The site on DUF724 domain-containing protein 4-like, from Camelina sativa, poses a mixed chemical problem. Its helices display aromatic and aliphatic side chains among glutamates and small hydroxyl groups, so a binder has to cover oily surface without leaving polar groups stranded. The binder here is a nanobody. All structures and outcomes below come from computation, not experiment.

The target sequence: MTLILYTIKAILIVDVPPPGSGEDIVLPFTKTLDYWKEYELSEFYNRIPQRPHFRPLFYSLGIFREWVALSLTMTFIELTKIVDDIGEDTPRSKLDGYKEASEMLEEHGFDVKAPLSRIKELLSVVKNGLKNIIEEQKGVEKDV

The starting nanobody: EVQLVESGGGLVQAGGSLRLSCVASGIDIRFHFLAWYRQPPGNERDWVATIASKLIKYADSVKGRFTVSRDNAKNTLYLQMNSLEPEDTATYYCWDFLRQIWGQGTLVTVSS

Predicted structure:
């Protein structure tokens, strides 16, 4: 009786996913590491609902697929935190690294539109500043 | 352009120690999944150690003797090898799982 009740209760708890979430994504790994709970419950992870597919991992990595996927998930959380605090004084080399990381996350199905847009905006400010300096140099040369 | 460049290999006696470096460019290693592999003479490449964020794992044959670490400010991955044995003789390679690229390798020779 008690074992049957536990089995029924476990089945009822593990119920059908909510409608409208779309198709089940076939992941290239099984989630076995306890870190998934911590990362997927993070408020930074849940700002915009995430359903990463990790499809690039199908073609290599073998036994490390879950570890790579978990690392990408941590990178998404860290990048979200970083972008909250970046401004026009952020070094270009750091912005380039943030952009590269964002594009890699996008390839794996993370929604990074907001952070990537902010990073590109800041990179544009740096380019415009350099362009203005170059135009000033050309102007001085002409006056001579 | 993404590059991984290993260094620190050389000749060492059994029981000795070496520290290998892998300097990365074109990526920020903080956001990448990196590993050390080694290729003994005439054999295939074998996995040695992996580091990704908080996750560190070692092959059983090197556990307790080798330590992987990184310095994010120098964009460098390290492999500290202690209590070296002749069986550790190999070319050691740095690998980035996300970019799927190798370094050129650095040769470690452990004499008896």

Numbering runs sequentially along each chain and follows no antibody scheme. Every swap is made in the nanobody, and each step is compared with the template, the best design up to that point.

The first step is F31Y in CDR1, where the phenylalanine rests against the target's T75, I82, Y98 and A101. F31Y seems to diminish predicted affinity sharply. The variant has no reliable bound arrangement, so its contacts cannot be read. Tyrosine adds only a hydroxyl, which suggests that this largely nonpolar pocket is particular about shape and polarity.

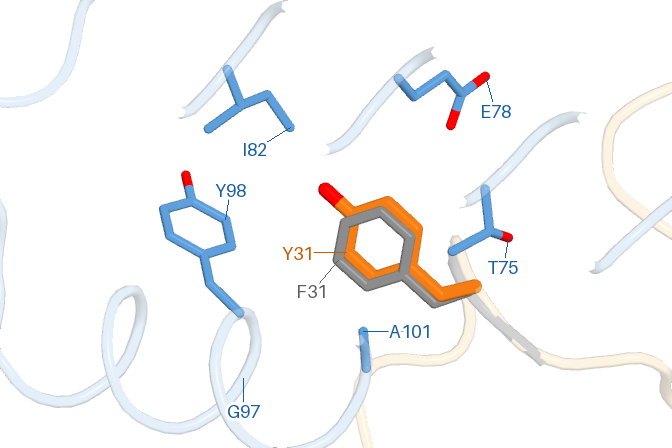
F31Y laid onto the earlier pose near target T75, I82, Y98 and A101, with the old side chain gray, the new one orange and target residues blue. These views use one predicted model apiece and draw its polar contacts as dashes; some don't hold up in repeat predictions, and the text doesn't count them.

Next comes L55D in CDR2. The leucine lies against the target's Y35, W67 and L70. In this variant the predicted interaction is greatly weakened, and no dependable pose emerges. Aspartate probably both removes hydrophobic cover and brings a charge to a patch that cannot repay it for shedding water.

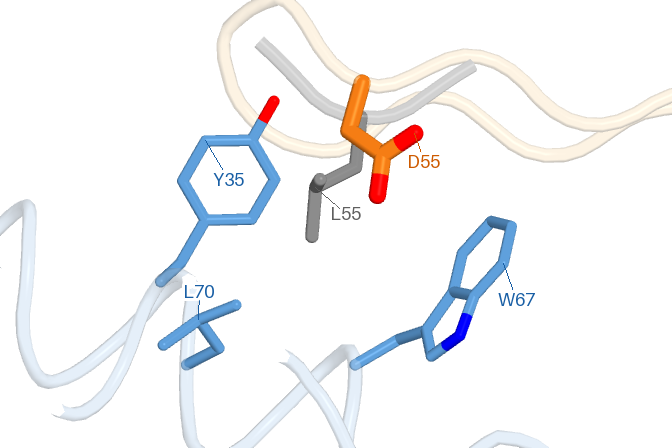
L55D laid onto the earlier pose, with target Y35, W67 and L70.

K54F changes the neighboring lysine, which only grazes the target's M74. Once the swap is made, the modelled interaction is about the same as in the template. The new ring meets target W67, L70, S71 and M74, while the nanobody's L55 loses L70. The gain may be offset by that loss, and K54 stays.

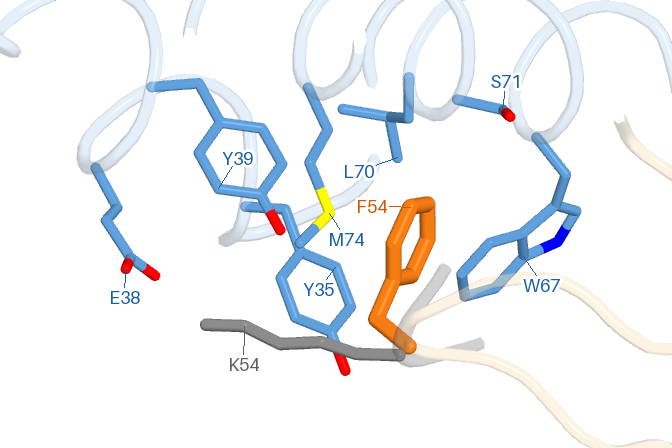
K54F, with target W67, L70, S71 and M74.

Further along CDR2, K57N replaces a lysine that leans on the target's W67. The short version: likely better binding. The pose shifts, the asparagine merely brushes target M1, and the nanobody's L55 loses target L70. These contacts do not explain the gain, though a shorter, neutral side chain may let the binder settle more comfortably. K57N enters the template.

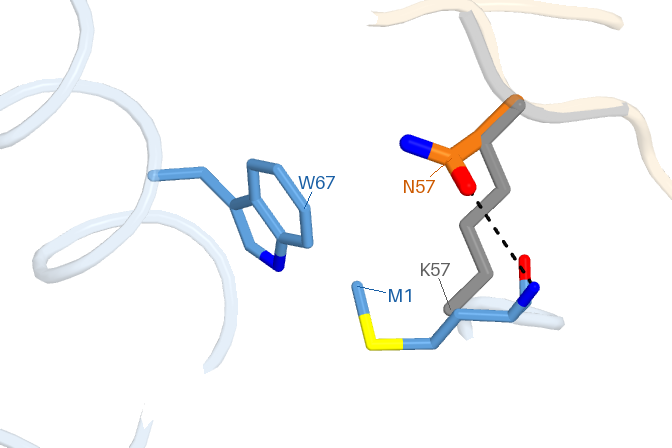
K57N with the old binder laid onto the new pose, showing target M1 and W67.

F97Y moves the search to CDR3, where the phenylalanine contacts the target's F64 and V68. As a variant of the template, F97Y is predicted to be a stronger binder. Tyrosine keeps both contacts, and it also touches and hydrogen-bonds to S60 in a target loop. The pose shifts again, with nanobody L55 regaining target L70 and nanobody F33 losing target S71. The hydroxyl probably pays because it finds a partner while the ring stays against nonpolar surface. F97Y is carried forward.

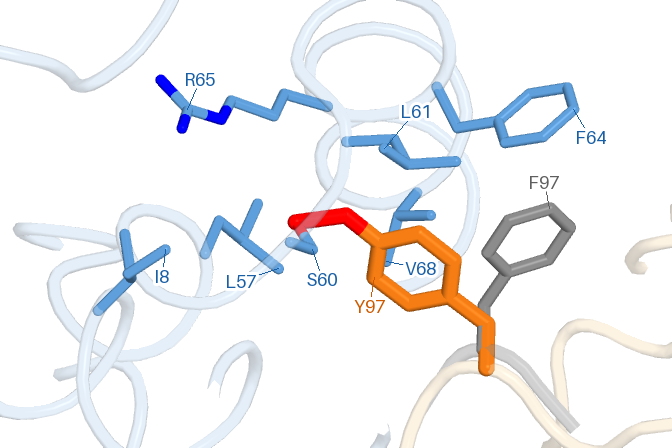
F97Y, with target S60, F64 and V68.

Back in CDR1, F31L replaces the ring that now touches the target's T75, L79, I82, Y98 and A101. It leaves the predicted hold on the target far looser, with no trustworthy pose. Leucine is hydrophobic too, so oiliness alone appears insufficient. Taken with F31Y, this suggests a pocket that favors a flat ring with no polar tip.

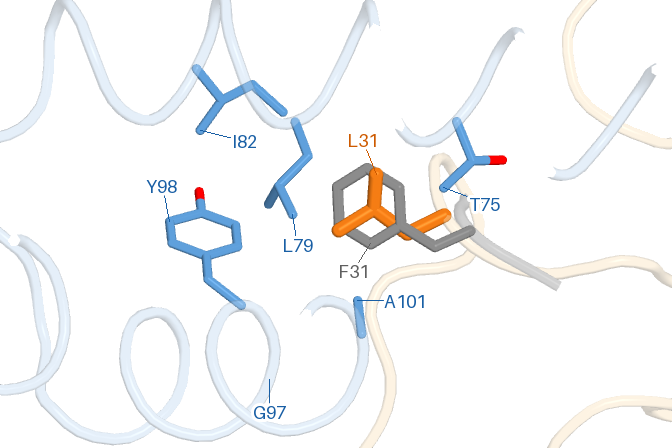
F31L, with target T75, L79, I82, Y98 and A101.

I27L, also in CDR1, exchanges an isoleucine for its isomer at a position that just skims the target's E100. The swap seems to diminish predicted affinity by a wide margin. Leucine skims E100 in the same way, so the contacts offer no explanation. One possibility is that isoleucine's branching helps shape the loop that presents nanobody F31.

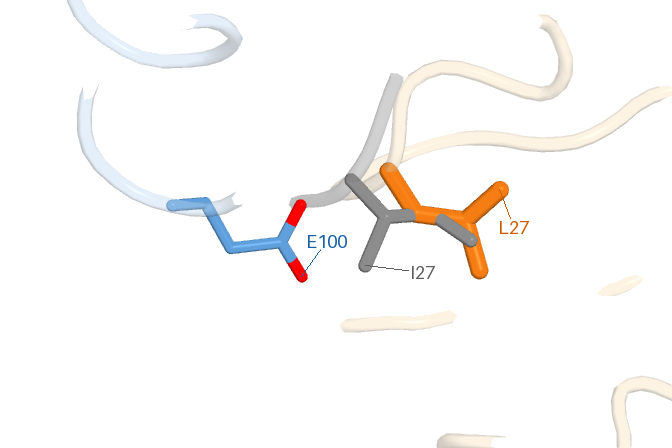
I27L, with target E100.

The next step combines R30Q in CDR1 with R99K in CDR3. R30 lightly touches the target's I82 and Y98, while R99 lies against target E100 and forms a salt bridge with it. In this variant the computed interaction is weakened. Q30 makes no lasting contact, and K99 keeps the salt bridge without the accompanying packing. Arginine's broad, flat end may suit E100 better, but either swap could be responsible.

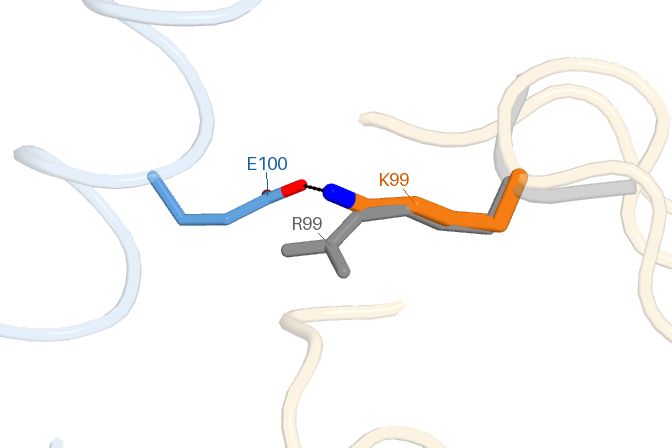
R99K, with target E100.

F31R and R99E are then made together, replacing the ring in the pocket around target I82 and Y98 and the arginine paired with target E100. Once both are in place, the predicted interaction is severely undermined and no credible pose remains. One swap sends a charge toward a nonpolar pocket, and the other sets an acid opposite an acid. Both are plausible causes, and this step cannot separate them.

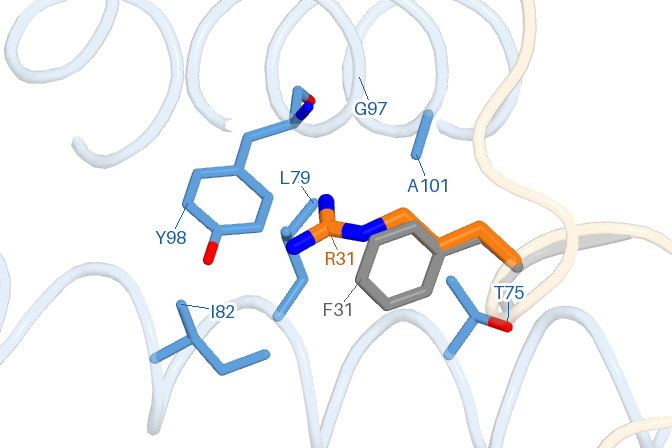
F31R laid onto the earlier pose, with target T75, L79, I82, Y98 and A101.

Another pair is H32R in CDR1 with N57L in CDR2. The histidine hydrogen-bonds to the target's E100, and the asparagine, in the current pose, rests on target W67. The short version: likely much worse binding. R32 forms a salt bridge with E100, L57 still meets W67, and nanobody R99 gains a bridge to target E107. However, the nanobody's F31, T50 and R99 lose their packing against target L79, F64 and E100, respectively. The added charge pairs apparently cannot make up for a poorer fit, whichever swap causes it.

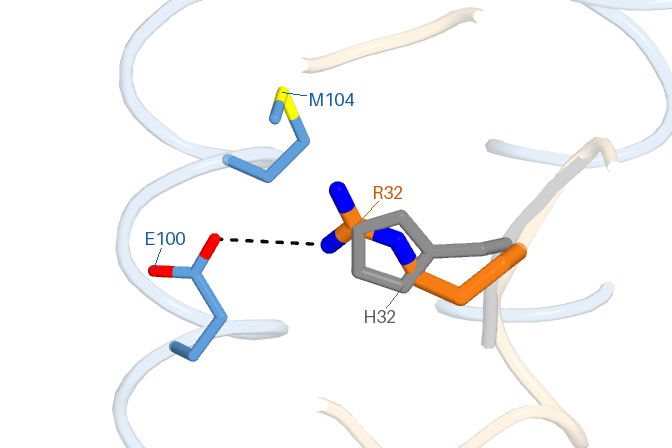
H32R, with target E100 and M104.

N57Q alone lengthens the amide side chain beside the target's W67 by one carbon. This variant is expected to be a weaker binder than the template. Glutamine still reaches W67, but nanobody T50 loses target F64. The extra length may hold this part of CDR2 slightly off the helix.

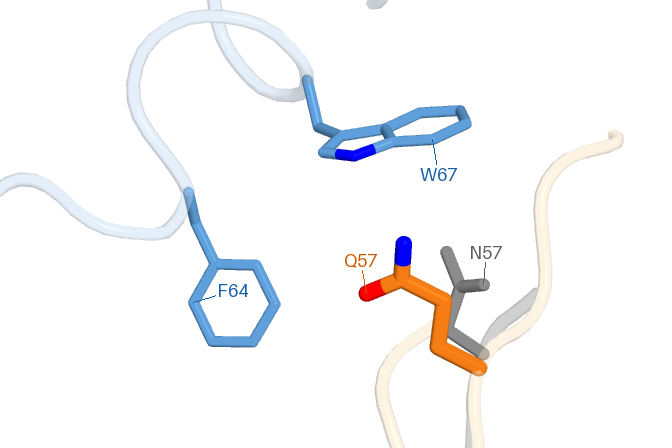
N57Q, with target F64 and W67.

Y97L replaces the CDR3 tyrosine that hydrogen-bonds to the target's S60 and covers F64 and V68. It leaves the modelled hold much looser. Leucine retains only V68 and the pose moves. Nanobody W47 and T50 both lose target F64, and nanobody L98 loses target L72. The ring and its hydroxyl therefore seem to seat a whole section of the interface.

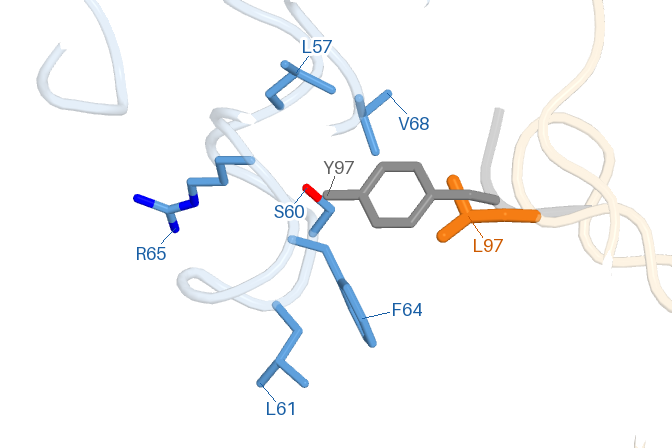
Y97L, with target S60, F64 and V68.

N57Y puts an aromatic ring in place of the asparagine against the target's W67. The swap seems to diminish predicted affinity greatly. Tyrosine touches W67, and nanobody F33 and T50 pick up target S71 and W67, but T50 loses target F64 and nanobody F31 loses target L79. Since lysine and glutamine also trail asparagine, the likely reading is that this position favors a compact side chain.

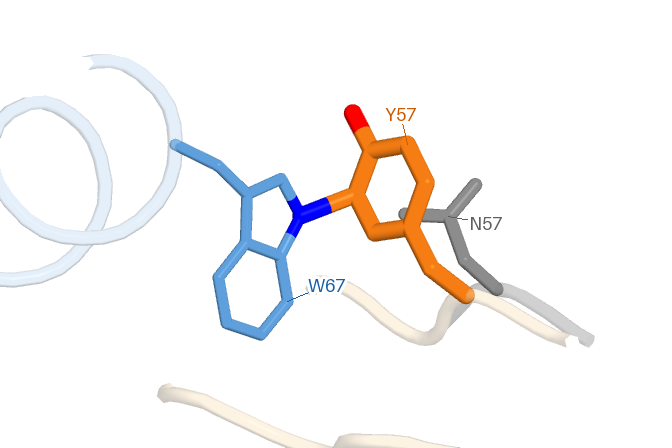
N57Y, with target W67.

D28T in CDR1 comes together with L98F in CDR3. The aspartate is at the margin of the target's G97, and the leucine contacts target L72 and M104. In this variant the predicted interaction is strengthened. T28 grazes G97 and E100, while F98 keeps L72 and M104 and adds target V68. Elsewhere, nanobody R30 forms a salt bridge with target E78, F31 reaches target G97, and W95 meets target F64. The nanobody's F31, Y97 and R99 give up packing against target L79, F64 and E100, respectively. A larger ring may fill the hydrophobic patch better, and removing an acid near E100 may ease repulsion, but the credit cannot be divided. Both swaps join the template.

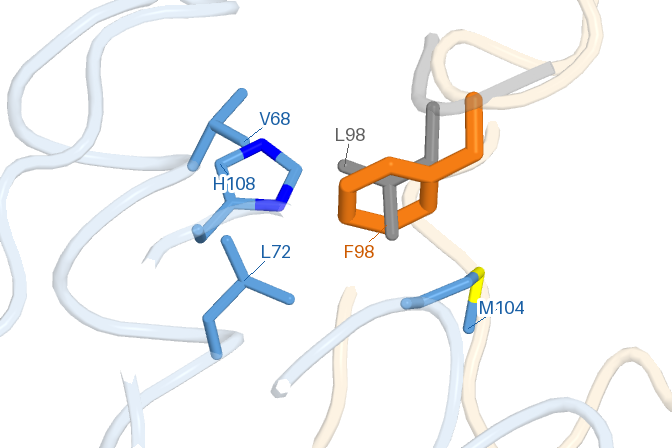
L98F, with target V68, L72 and M104.

L55G removes a CDR2 side chain that by now spans the target's Y35, W67, L70, S71 and M74. Once it is made, the computed interaction is undermined. Glycine keeps only a faint contact with W67. As with L55D, the loss of hydrophobic cover is the likely cause, and a glycine may also make the loop more flexible.

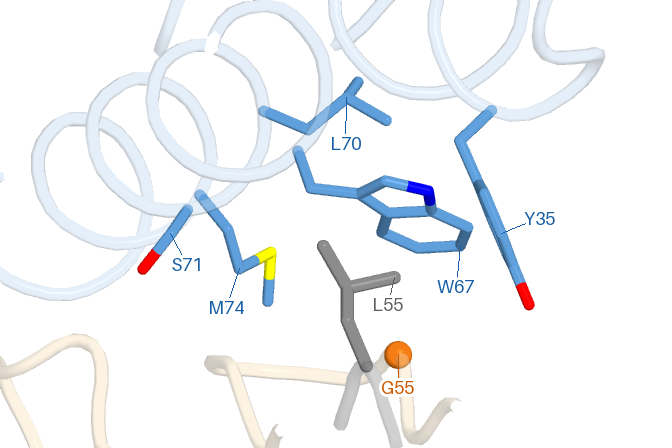
L55G, with target Y35, W67, L70, S71 and M74.

A52S adds a hydroxyl to a CDR2 alanine that sits just within reach of the target's S71. The short version: likely no change. Serine makes a hydrogen bond to S71, but this may simply replace bonds that both hydroxyls would otherwise make with water. The template keeps A52.

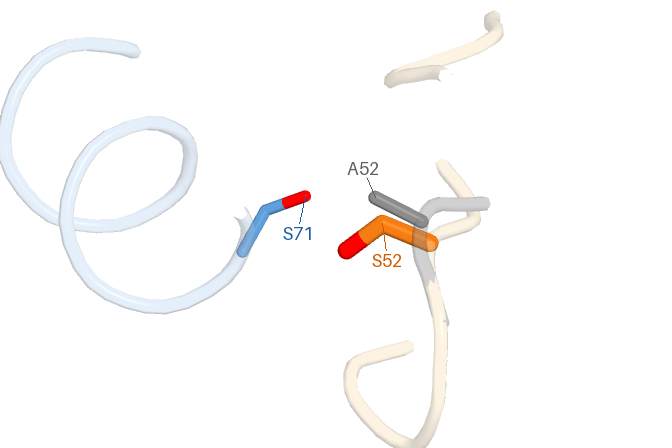
A52S, with target S71.

G26M adds a side chain at a CDR1 position with no persistent target contact. As a variant of the template, it is predicted to be about equally effective. Methionine finds no steady contact either, presumably because it lies outside the interface, and G26 is retained.

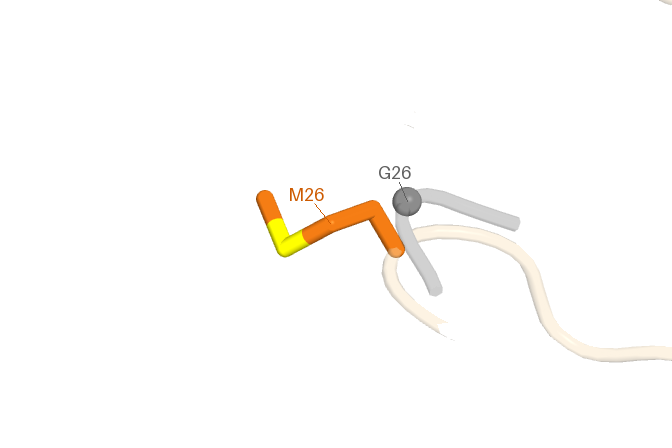
G26M, with no target residue near enough to be drawn.

H32R is now paired with R99I. The histidine hydrogen-bonds to the target's E100 and touches M104, while the arginine forms a salt bridge with E100. The pair leaves the predicted hold looser. R32 takes over the salt bridge but misses M104, and I99 has no stable contact. Nanobody T28 gains a backbone hydrogen bond to E100, while nanobody F31 loses target I82 and G97. Both variants containing R32 cost F31 some contact, hinting that arginine disturbs its neighbor, though H32R is never tested alone.

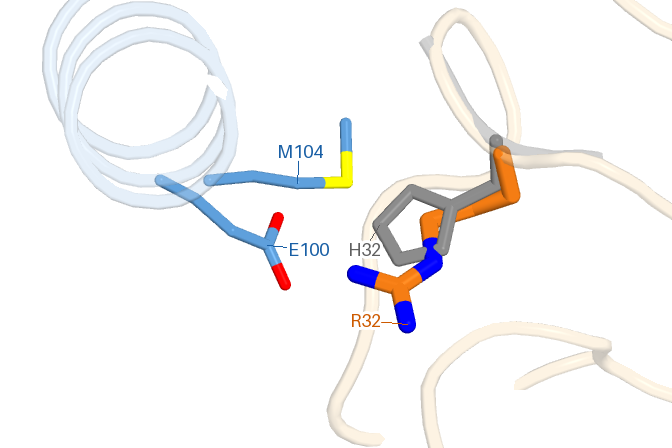
H32R, with target E100 and M104.

The best design overall carries D28T, K57N, F97Y and L98F. It is predicted to bind far better than the starting nanobody, and its interface is modelled with confidence.

The final sequence: EVQLVESGGGLVQAGGSLRLSCVASGITIRFHFLAWYRQPPGNERDWVATIASKLINYADSVKGRFTVSRDNAKNTLYLQMNSLEPEDTATYYCWDYFRQIWGQGTLVTVSS

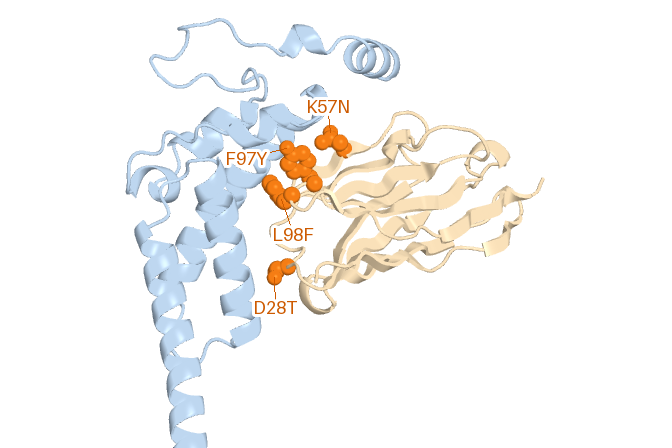
The final complex, with the target pale blue, the binder pale orange and the side chains that differ from the start as orange spheres.

For this target, the predictions favor well-fitted hydrophobic side chains with a few polar partners around them. The binder wants phenylalanine at 31 for the target pocket of T75, I82, Y98 and A101, and a nonpolar side chain such as leucine at 55 over target Y35, W67 and L70. Tyrosine at 97 suits target V68 while bonding to S60. Phenylalanine at 98, favored in combination with threonine at 28, covers target V68, L72 and M104. Beside target W67, position 57 does best with compact asparagine. The binder's F33, W47, T50 and W95 surround target F64, its H32 and R99 pair with target E100, and its R30 pairs with target E78.

The predictions argue against replacing the binder's F31 or I27, putting an acid or glycine at 55, lengthening 57, or removing the ring at 97. Variants that replace H32 or R99 also fare worse, though always with a second swap present. Extra contacts from 52 and 54 bring no clear predicted gain, so a new contact is best judged by what happens to the packing around it.